Reading an antibody interface on a heavy metal transport protein

A tyrosine flanked by two acidic residues marks this site on a heavy metal transport/detoxification protein from Pseudomonadota. Around it lie a helix, short loops and strands bearing both positive and negative side chains. The binder is an antibody Fv. Every structure and binding outcome here is a computed prediction, and none comes from an experiment.

The target sequence is MEKTYKVEGMTCGGCAQSVEKAIKGIAPAATVKVDLENKQVTVTGVEDDTLVAQAVEGAGFDYEGLVSP

The starting design is VH: QITLKESGPTLVKPTQTLTLTCSFSGFSPNILILKDGWIRQPPGKALEWLALIYHNDQKAHTTSLKTRLTISKDTSKNQVVLTMTNMDPVDTATYYCARKVLQLSPSGRAVYIWGQGTTVTVSS VL: ELVLTQPPSVSAAPGQKVTISCSGSSSDFASLRVSWYQQLPGTAPKLLIYDNNKRASGIPDRFSGSKSGTSATLGITGLQTGDEADYYCGTKDDSTRLRVFGGGTELTVL

In silico complex, binder last:
């Protein structure tokens, strides 16, 4: 299932890599796409939103919530 | 619901070290704690974030005070502690702790819960 | 280093409308999201607006936010005497990973 999350504090390509690395650390098979312009992260293969929130926050960014499907 | 309370001295002398403790009490089911932090507000001036401590123990500090600040947590006591060395009269302010939480209801949003604040005066 | 500039004070009569501006000193501000806070005397700040224009839970729709380029605006309509407070804009400074606040605006309702 694909879910999109609002994530603040990402301003560069290095930020995108850090978020992807953090999410794949908790779910190695996950697919992660970062939209820096819209401050969104799209994740496939993670059902538990709290794991995404913890991973994003642990990477130093601000998890703001799920974007409506 | 979760309540935050700041504790520590209200008067310190210049050069002394300030230690403030944020105690968390109460219970709220279905929340996730994301990070904790400290903010201050000098009289008549703007709010200033001082430091954050993340759930994974990573930390952030305001650049101008980085060498003077230490933030830590004691999970056994459910507390977050701020230490600020070499206090000066310009550090007189109200100090707040805050906790970022995620409500785990469907489509929950992350918010900060603030303490009431404690006023610290730095004076000879 | 990001600096947020607000007017030091605004005033209007009950029932009227005010706007409070927040300008960023850096081109990076254009891509940042702004929050607005109300601080009543002797209390901790209360979140009003997040993500530029979204109201926090329990905030009446007479509070609104917008952002264009390097300027953000808080709007308050139907002013009440209970709206007398200091208002702050804030955004995240990526270099420190901490939020930066504007200098604050004192609202007086005459």
């Amino acid at each position: 299932m694909e879910k999109t999350y609002k994530v603040e504090g990402m301003t560069c390509g290095g930020c995108a890599q850090s978020v992807e690395k953090a999410i794949k650390g908790i779910a190695p098979a996950a697919t992660v796409k970062v939209d820096l312009e819209n401050k969104q992260v799209t994740v496939t293969g993670v059902e538990d939103d709290t794991l995404v929130a913890q991973a994003v926050e642990g990477a130093g960014f601000d998890y703001e919530g799920l974007v409506s499907p | 619901q979760i309540t935050l309370k700041e504790s520590g001295p209200t008067l310190v002398k210049p050069t002394q070290t300030l230690t403030l403790t944020c105690s968390f009490s109460g219970f709220s089911p279905n929340i996730l704690i994301l990070k904790d932090g400290w903010i201050r507000q000098p009289p008549g001036k703007a709010l200033e974030w001082l430091a954050l401590i993340y759930h994974n123990d990573q930390k952030a500090h305001t650049t101008s005070l980085k060498t003077r600040l230490t933030i830590s947590k004691d999970t056994s006591k459910n507390q977050v502690v701020l230490t600020m060395t070499n206090m000066d009269p310009v550090d007189t302010a109200t100090y707040y702790c805050a906790r970022k939480v995620l409500q785990l209801s469907p489509s929950g949003r992350a918010v900060y819960i603030w303490g009431q604040g404690t006023t610290v005066t730095v004076s000879s | 280093e990001l600096v947020l500039t607000q007017p030091p004070s605004v005033s209007a009569a009950p029932g009227q409308k005010v706007t409070i501006s927040c300008s960023g000193s850096s081109s990076d501000f254009a891509s940042l999201r702004v929050s607005w806070y109300q601080q009543l005397p002797g209390t901790a700040p209360k979140l009003l607006i997040y993500d530029n224009n979204k109201r926090a839970s329990g905030i009446p729709d007479r509070f609104s936010g917008s952002k264009s380029g390097t300027s953000a605006t808080l709007g308050i309509t139907g002013l009440q005497t209970g709206d007398e407070a200091d208002y702050y804009c804030g955004t995240k400074d990526d270099s420190t990973r901490l939020r930066v606040f504007g200098g604050g605006t004192e609202l007086t309702v005459l």

Binder residues carry H: for the heavy chain or L: for the light chain, and target residues have no prefix. Numbering runs sequentially along each chain and follows no antibody scheme. Each mutant is made from, and compared with, the best design so far, called the incumbent.

Is H:L34→H/H:A110→W/L:R33→W a gain, a loss or neutral for predicted binding? It is about neutral, so the start remains the incumbent. L:W33 replaces an arginine close to the like-charged K6 and lies against K6 and the stretch from E64 to V67. H:W110 reaches E57 and the Y63 backbone. However, the pose shifts, H:H34 lets go of E57, and H:K100 loses its salt bridges to E57 and D62. The gains and losses may cancel.

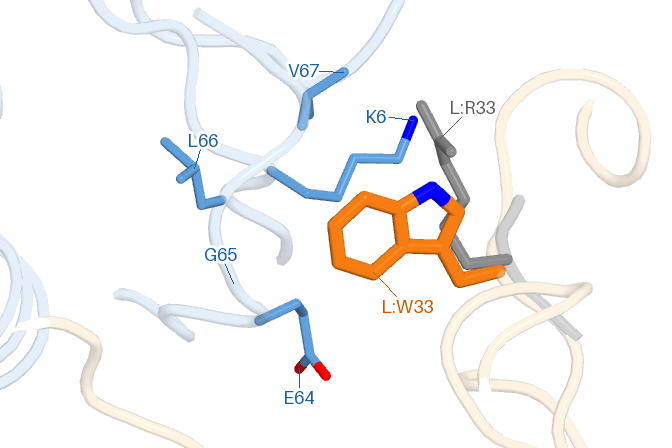
L:R33→W, with the old binder laid onto the new pose, shows the old side chain in gray, the new in orange, and target K6 and E64 to V67 in blue. In every panel, a dashed line is a polar contact in that particular model; the text follows the consensus of the predictions, so the two can differ.

Can H:N56→Y/L:R33→F/L:R99→S out-bind the incumbent? No, it is predicted to fall short. In CDR-H2, tyrosine gives up the hydrogen bond from H:N56 to the G58 backbone. L:F33 settles against E8, N38 and K39, while L:99 has no lasting contact in either form. The missing bond is a plausible cause, though it is not tested alone.

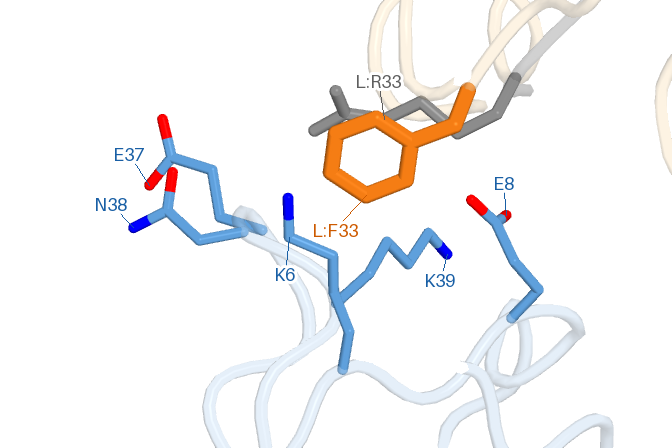
L:R33→F is shown with K6, E8, E37, N38 and K39.

Which direction does binding move with H:L32→S? Upward in the prediction, and this mutant becomes the incumbent. The CDR-H1 leucine rests on T50 and Q54 of the helix, whereas serine hydrogen-bonds to T50. Nearby, the H:I33 backbone bonds to Q54, H:L34 reaches A53 and H:H55 meets Q54. A smaller side chain seems to let its neighbours settle against the helix.

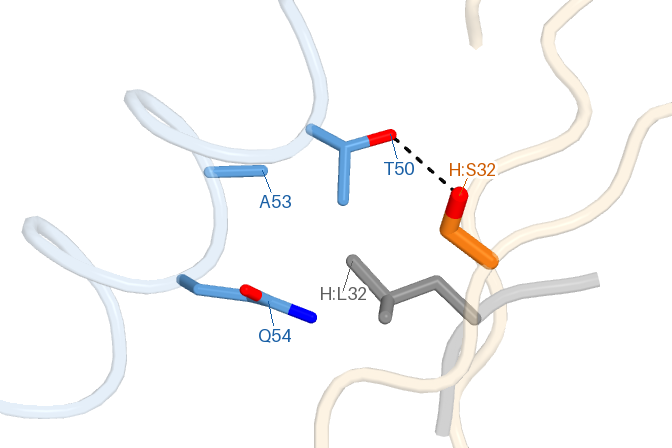
H:L32→S is shown beside T50, A53 and Q54.

Does H:H55→L/L:R33→D count as a gain, a loss or neutral? It is a predicted gain, and both changes are carried forward. H:L55 leans on Q54 much as histidine does. In CDR-L1, aspartate turns a like-charge encounter with K6 into a salt bridge, although it sits near the acidic E8. H:R109 also pairs with E64. The charge reversal looks the likelier contributor, but the changes arrive together.

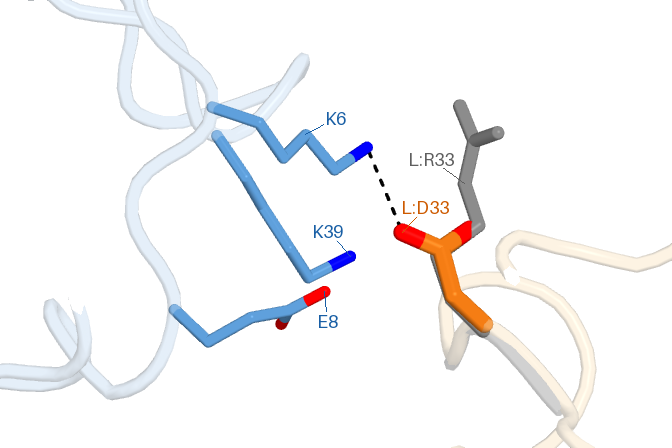
L:R33→D is shown with K6, E8 and K39, the old binder laid onto the new pose.

Can L:K92→D beat the incumbent? No, its predicted binding falls far short. This CDR-L3 lysine forms a salt bridge with D62. Aspartate removes the bridge and puts a negative charge near E8, D62 and E64, probably turning attraction into repulsion.

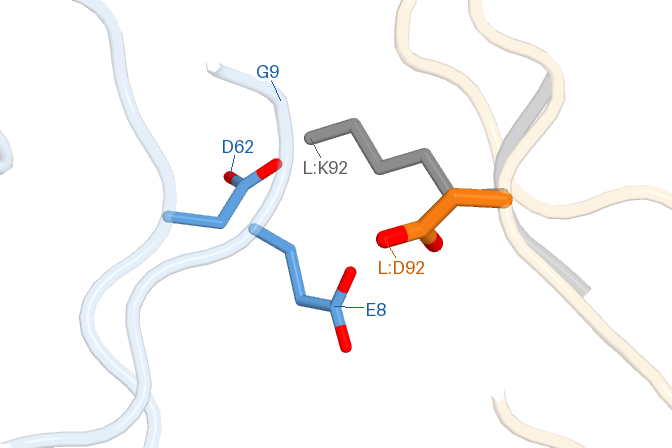
L:K92→D is shown with E8, G9 and D62.

Which way does binding go with H:S32→L/L:D33→Q? Downward, as computed. Leucine regains its contacts with T50 and Q54, while glutamine touches K39 but loses the salt bridge to K6. Both the added bulk and the missing charge could contribute.

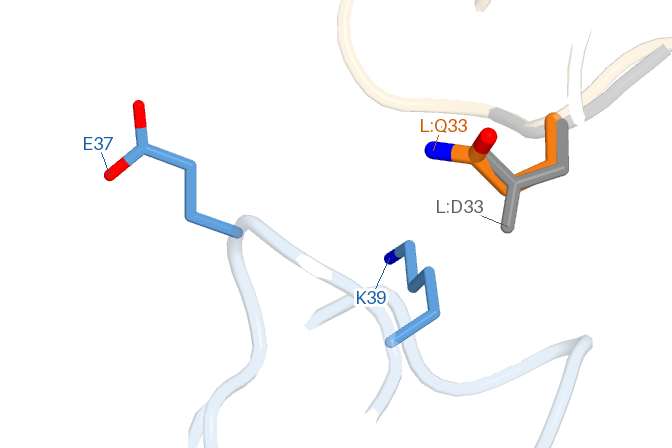
L:D33→Q is shown with E37 and K39, the old binder overlaid on the new pose.

Is H:L55→N/H:R109→Y a gain, a loss or neutral? It is a predicted loss. H:N55 hydrogen-bonds to Q54, but in CDR-H3, H:Y109 only grazes E64 and G65, where arginine has a salt bridge to E64. The new hydrogen bond may not repay the lost charge pair.

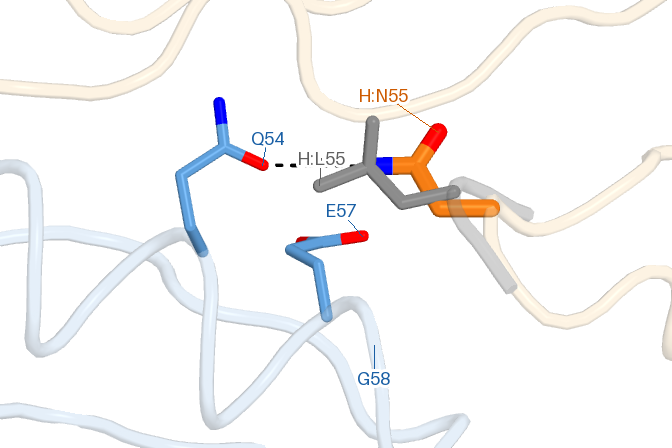
H:L55→N is shown beside Q54, E57 and G58.

Can H:L34→V out-bind the incumbent? No, it is expected to bind less well. Leucine spans A53 and E57 on the helix, and the shorter valine keeps only E57. Both are hydrophobic, so reach and shape appear to matter here.

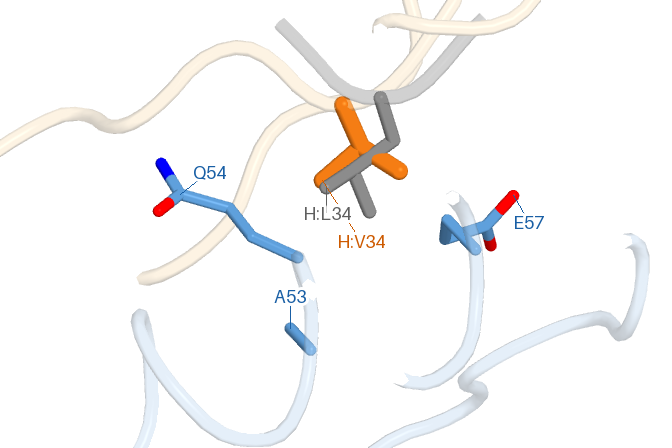
H:L34→V is shown with A53, Q54 and E57.

Where does binding move with H:L102→H/H:R109→N/L:R97→N? The prediction moves downward. H:H102 keeps T50 and Y63 and adds D49 and A53, while L:97 is marginal before and after. H:N109 gives up the E64 salt bridge. Both mutants that replace H:R109 have now lost, which suggests the bridge is useful, though neither isolates it.

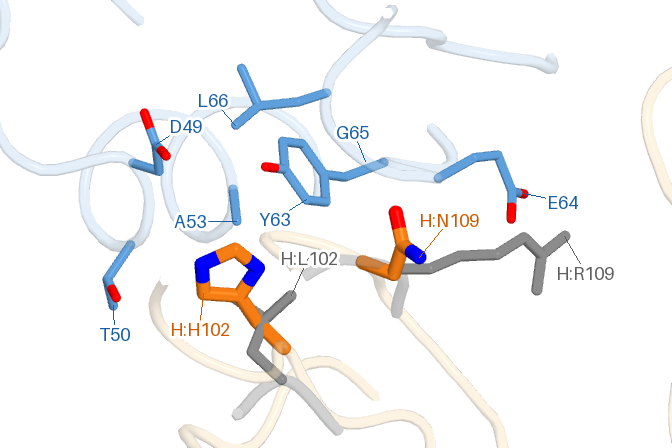
H:L102→H/H:R109→N is shown with D49, T50, A53 and Y63 to L66.

Would you call H:L34→Y/H:L55→G/L:R97→N a gain, a loss or neutral? It is a large predicted loss. The leucines cover A53, Q54 and E57, and neither replacement keeps a stable hold on the target. Tyrosine may be too large for the space, and glycine has no side chain to offer. L:97 again stays at the fringe.

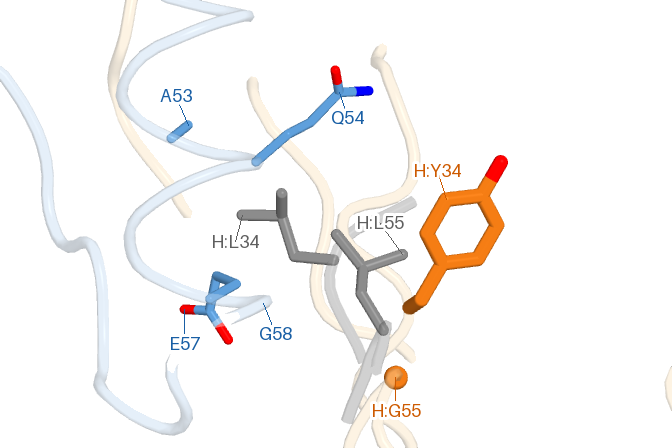
H:L34→Y/H:L55→G is shown with A53, Q54, E57 and G58.

Can L:K92→R outdo the incumbent? Yes, it is predicted to bind better, and it takes over. Arginine keeps the D62 salt bridge, lies against E8 and G9, and hydrogen-bonds to the G60 backbone. Its longer reach and broad guanidinium group probably let it serve the acid and the neighbouring loop at once.

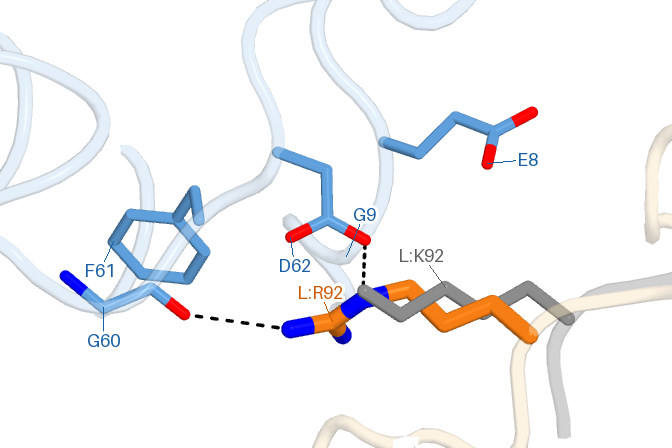
L:K92→R is shown with E8, G9, G60, F61 and D62.

Which direction does binding take with H:S32→L alone? Downward, by prediction. Serine now only brushes T50, and leucine makes fuller contact with T50 and Q54. Yet H:L34 loses A53, and H:L102 loses T50 and A53. A residue can apparently improve its own contacts while holding its neighbours away.

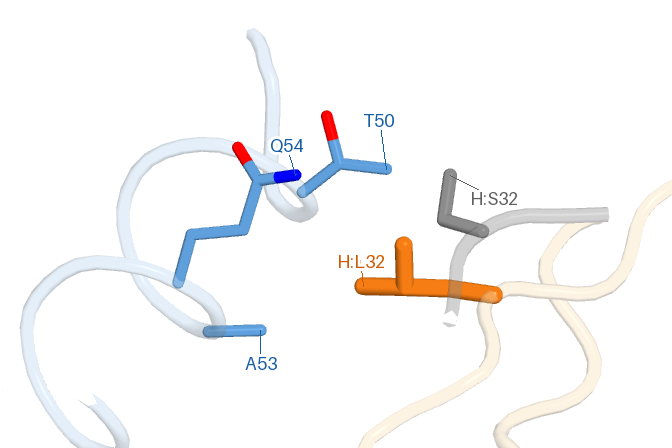
H:S32→L is shown beside T50, A53 and Q54.

Is H:G108→Y/L:R92→A a gain, a loss or neutral? It is a computed loss. H:Y108 gains contact with D49 and T50, and its backbone bonds to Y63. L:A92 retains only E8, giving up the D62 bridge and the G60 bond. That sacrifice is the likelier cause, given the single changes at L:92, though several helix contacts also disappear.

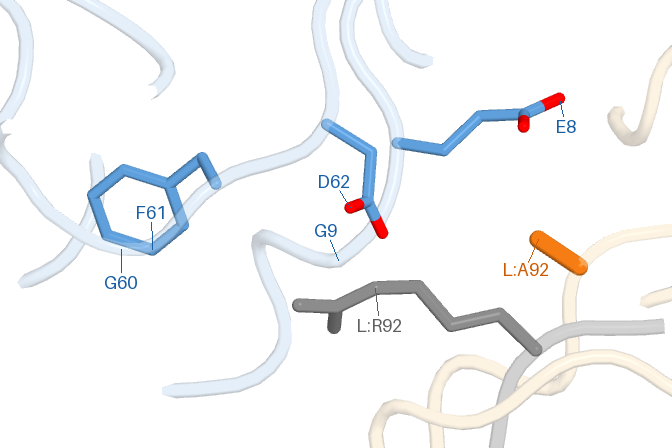
L:R92→A is shown with E8, G9 and G60 to D62.

Can H:L55→H/H:L104→R/L:D94→S out-bind the incumbent? Yes, in the prediction it can, and it becomes the new incumbent. H:L104 has no consistent partner, whereas H:R104 forms a salt bridge with D48 and a hydrogen bond to T50. H:H55 stays against Q54 and bonds to its backbone, and H:S107 gains a bond to D49. L:S94 largely withdraws from T11. The new polar contacts plausibly help, but no single change can claim the gain.

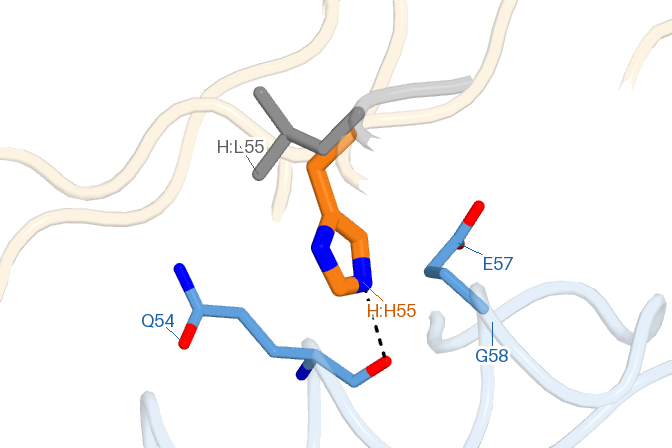
H:L55→H is shown with Q54, E57 and G58.

Which way does binding move with L:D33→R? Sharply downward, as modelled. In the incumbent, aspartate bridges both K6 and K39. Arginine still touches E8 and K39 and adds a bond to the E37 backbone, but it loses those bridges and brings positive charge next to K6. Made alone, this change is good evidence that charge matters here.

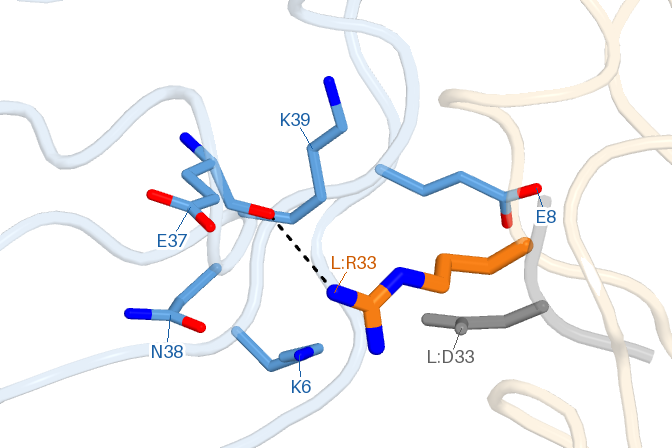
L:D33→R is shown with K6, E8, E37, N38 and K39.

Does H:N56→E/H:R104→S/L:D33→W amount to a gain, a loss or neither? It is a large predicted loss. H:E56 drops the bond to the G58 backbone, H:S104 drops the links to D48 and T50, and L:W33 trades the lysine bridges for contact with K6 and E64. Polar contacts vanish in separate regions, so the blame cannot be apportioned.

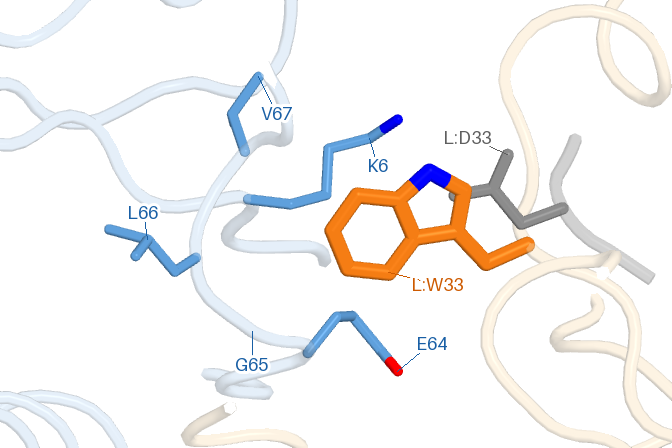
L:D33→W is shown with K6 and E64 to V67, the old binder laid onto the new pose.

Can L:D33→L beat the incumbent? No, its computed binding falls short. Leucine keeps contact with E8 and K39 and removes the like-charge encounter with E8, but it cannot form salt bridges. The loss is smaller than with arginine, consistent with a position that prefers negative to neutral, and neutral to positive.

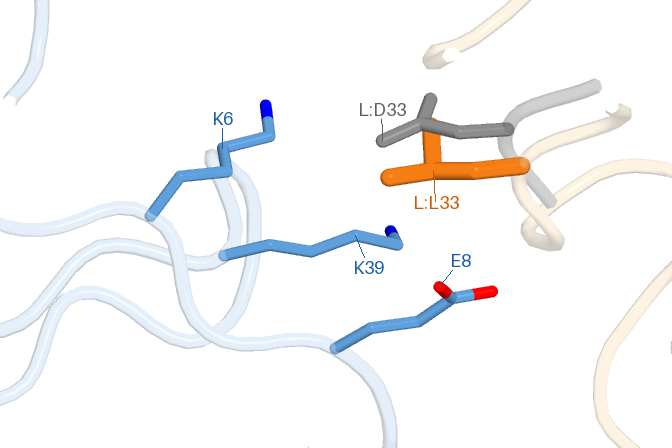
L:D33→L is shown with K6, E8 and K39.

The best design overall is therefore the incumbent produced by H:L55→H/H:L104→R/L:D94→S. It is predicted to bind far better than the start, with a confidently modelled interface. Because H:55 has returned to histidine, its net changes are H:L32→S/H:L104→R/L:R33→D/L:K92→R/L:D94→S.

Its sequence is VH: QITLKESGPTLVKPTQTLTLTCSFSGFSPNISILKDGWIRQPPGKALEWLALIYHNDQKAHTTSLKTRLTISKDTSKNQVVLTMTNMDPVDTATYYCARKVLQRSPSGRAVYIWGQGTTVTVSS VL: ELVLTQPPSVSAAPGQKVTISCSGSSSDFASLDVSWYQQLPGTAPKLLIYDNNKRASGIPDRFSGSKSGTSATLGITGLQTGDEADYYCGTRDSSTRLRVFGGGTELTVL

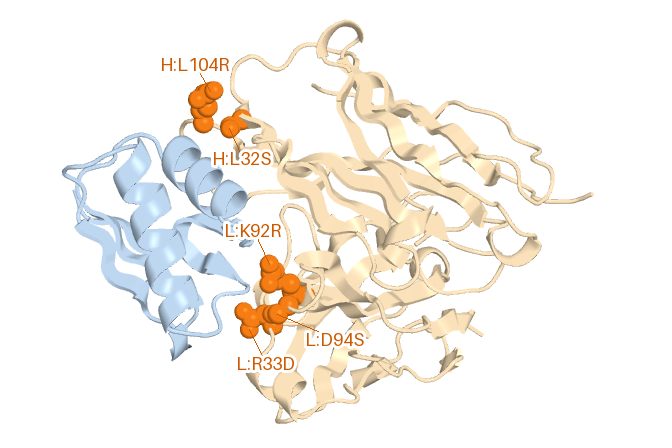
The whole final complex shows the target in pale blue and the binder in pale orange, with side chains that differ from the start as orange spheres.

What does this target want from a binder? The predictions favor charges matched to each local patch. The clearest cases are aspartate at L:33, facing K6 and K39, and a positive residue at L:92, facing D62, with arginine ahead of lysine. H:K35 and H:K100 serve the acidic patch of E57 and D62, although they are never varied. Arginines at H:104 and H:109 pair with D48 and E64, with support only from combined changes.

Along the helix, the predictions favor a small serine at H:32 and a leucine at H:34 that reaches both A53 and E57. The best design also keeps H:L102 against T50 and Y63, and uses H:H55 and H:N56 to bond to the backbone at Q54 and G58. The predictions argue against positive charge at L:33, negative charge at L:92, leucine's bulk at H:32 and a shorter side chain at H:34. They also give little reason to trade a salt bridge for extra surface contact.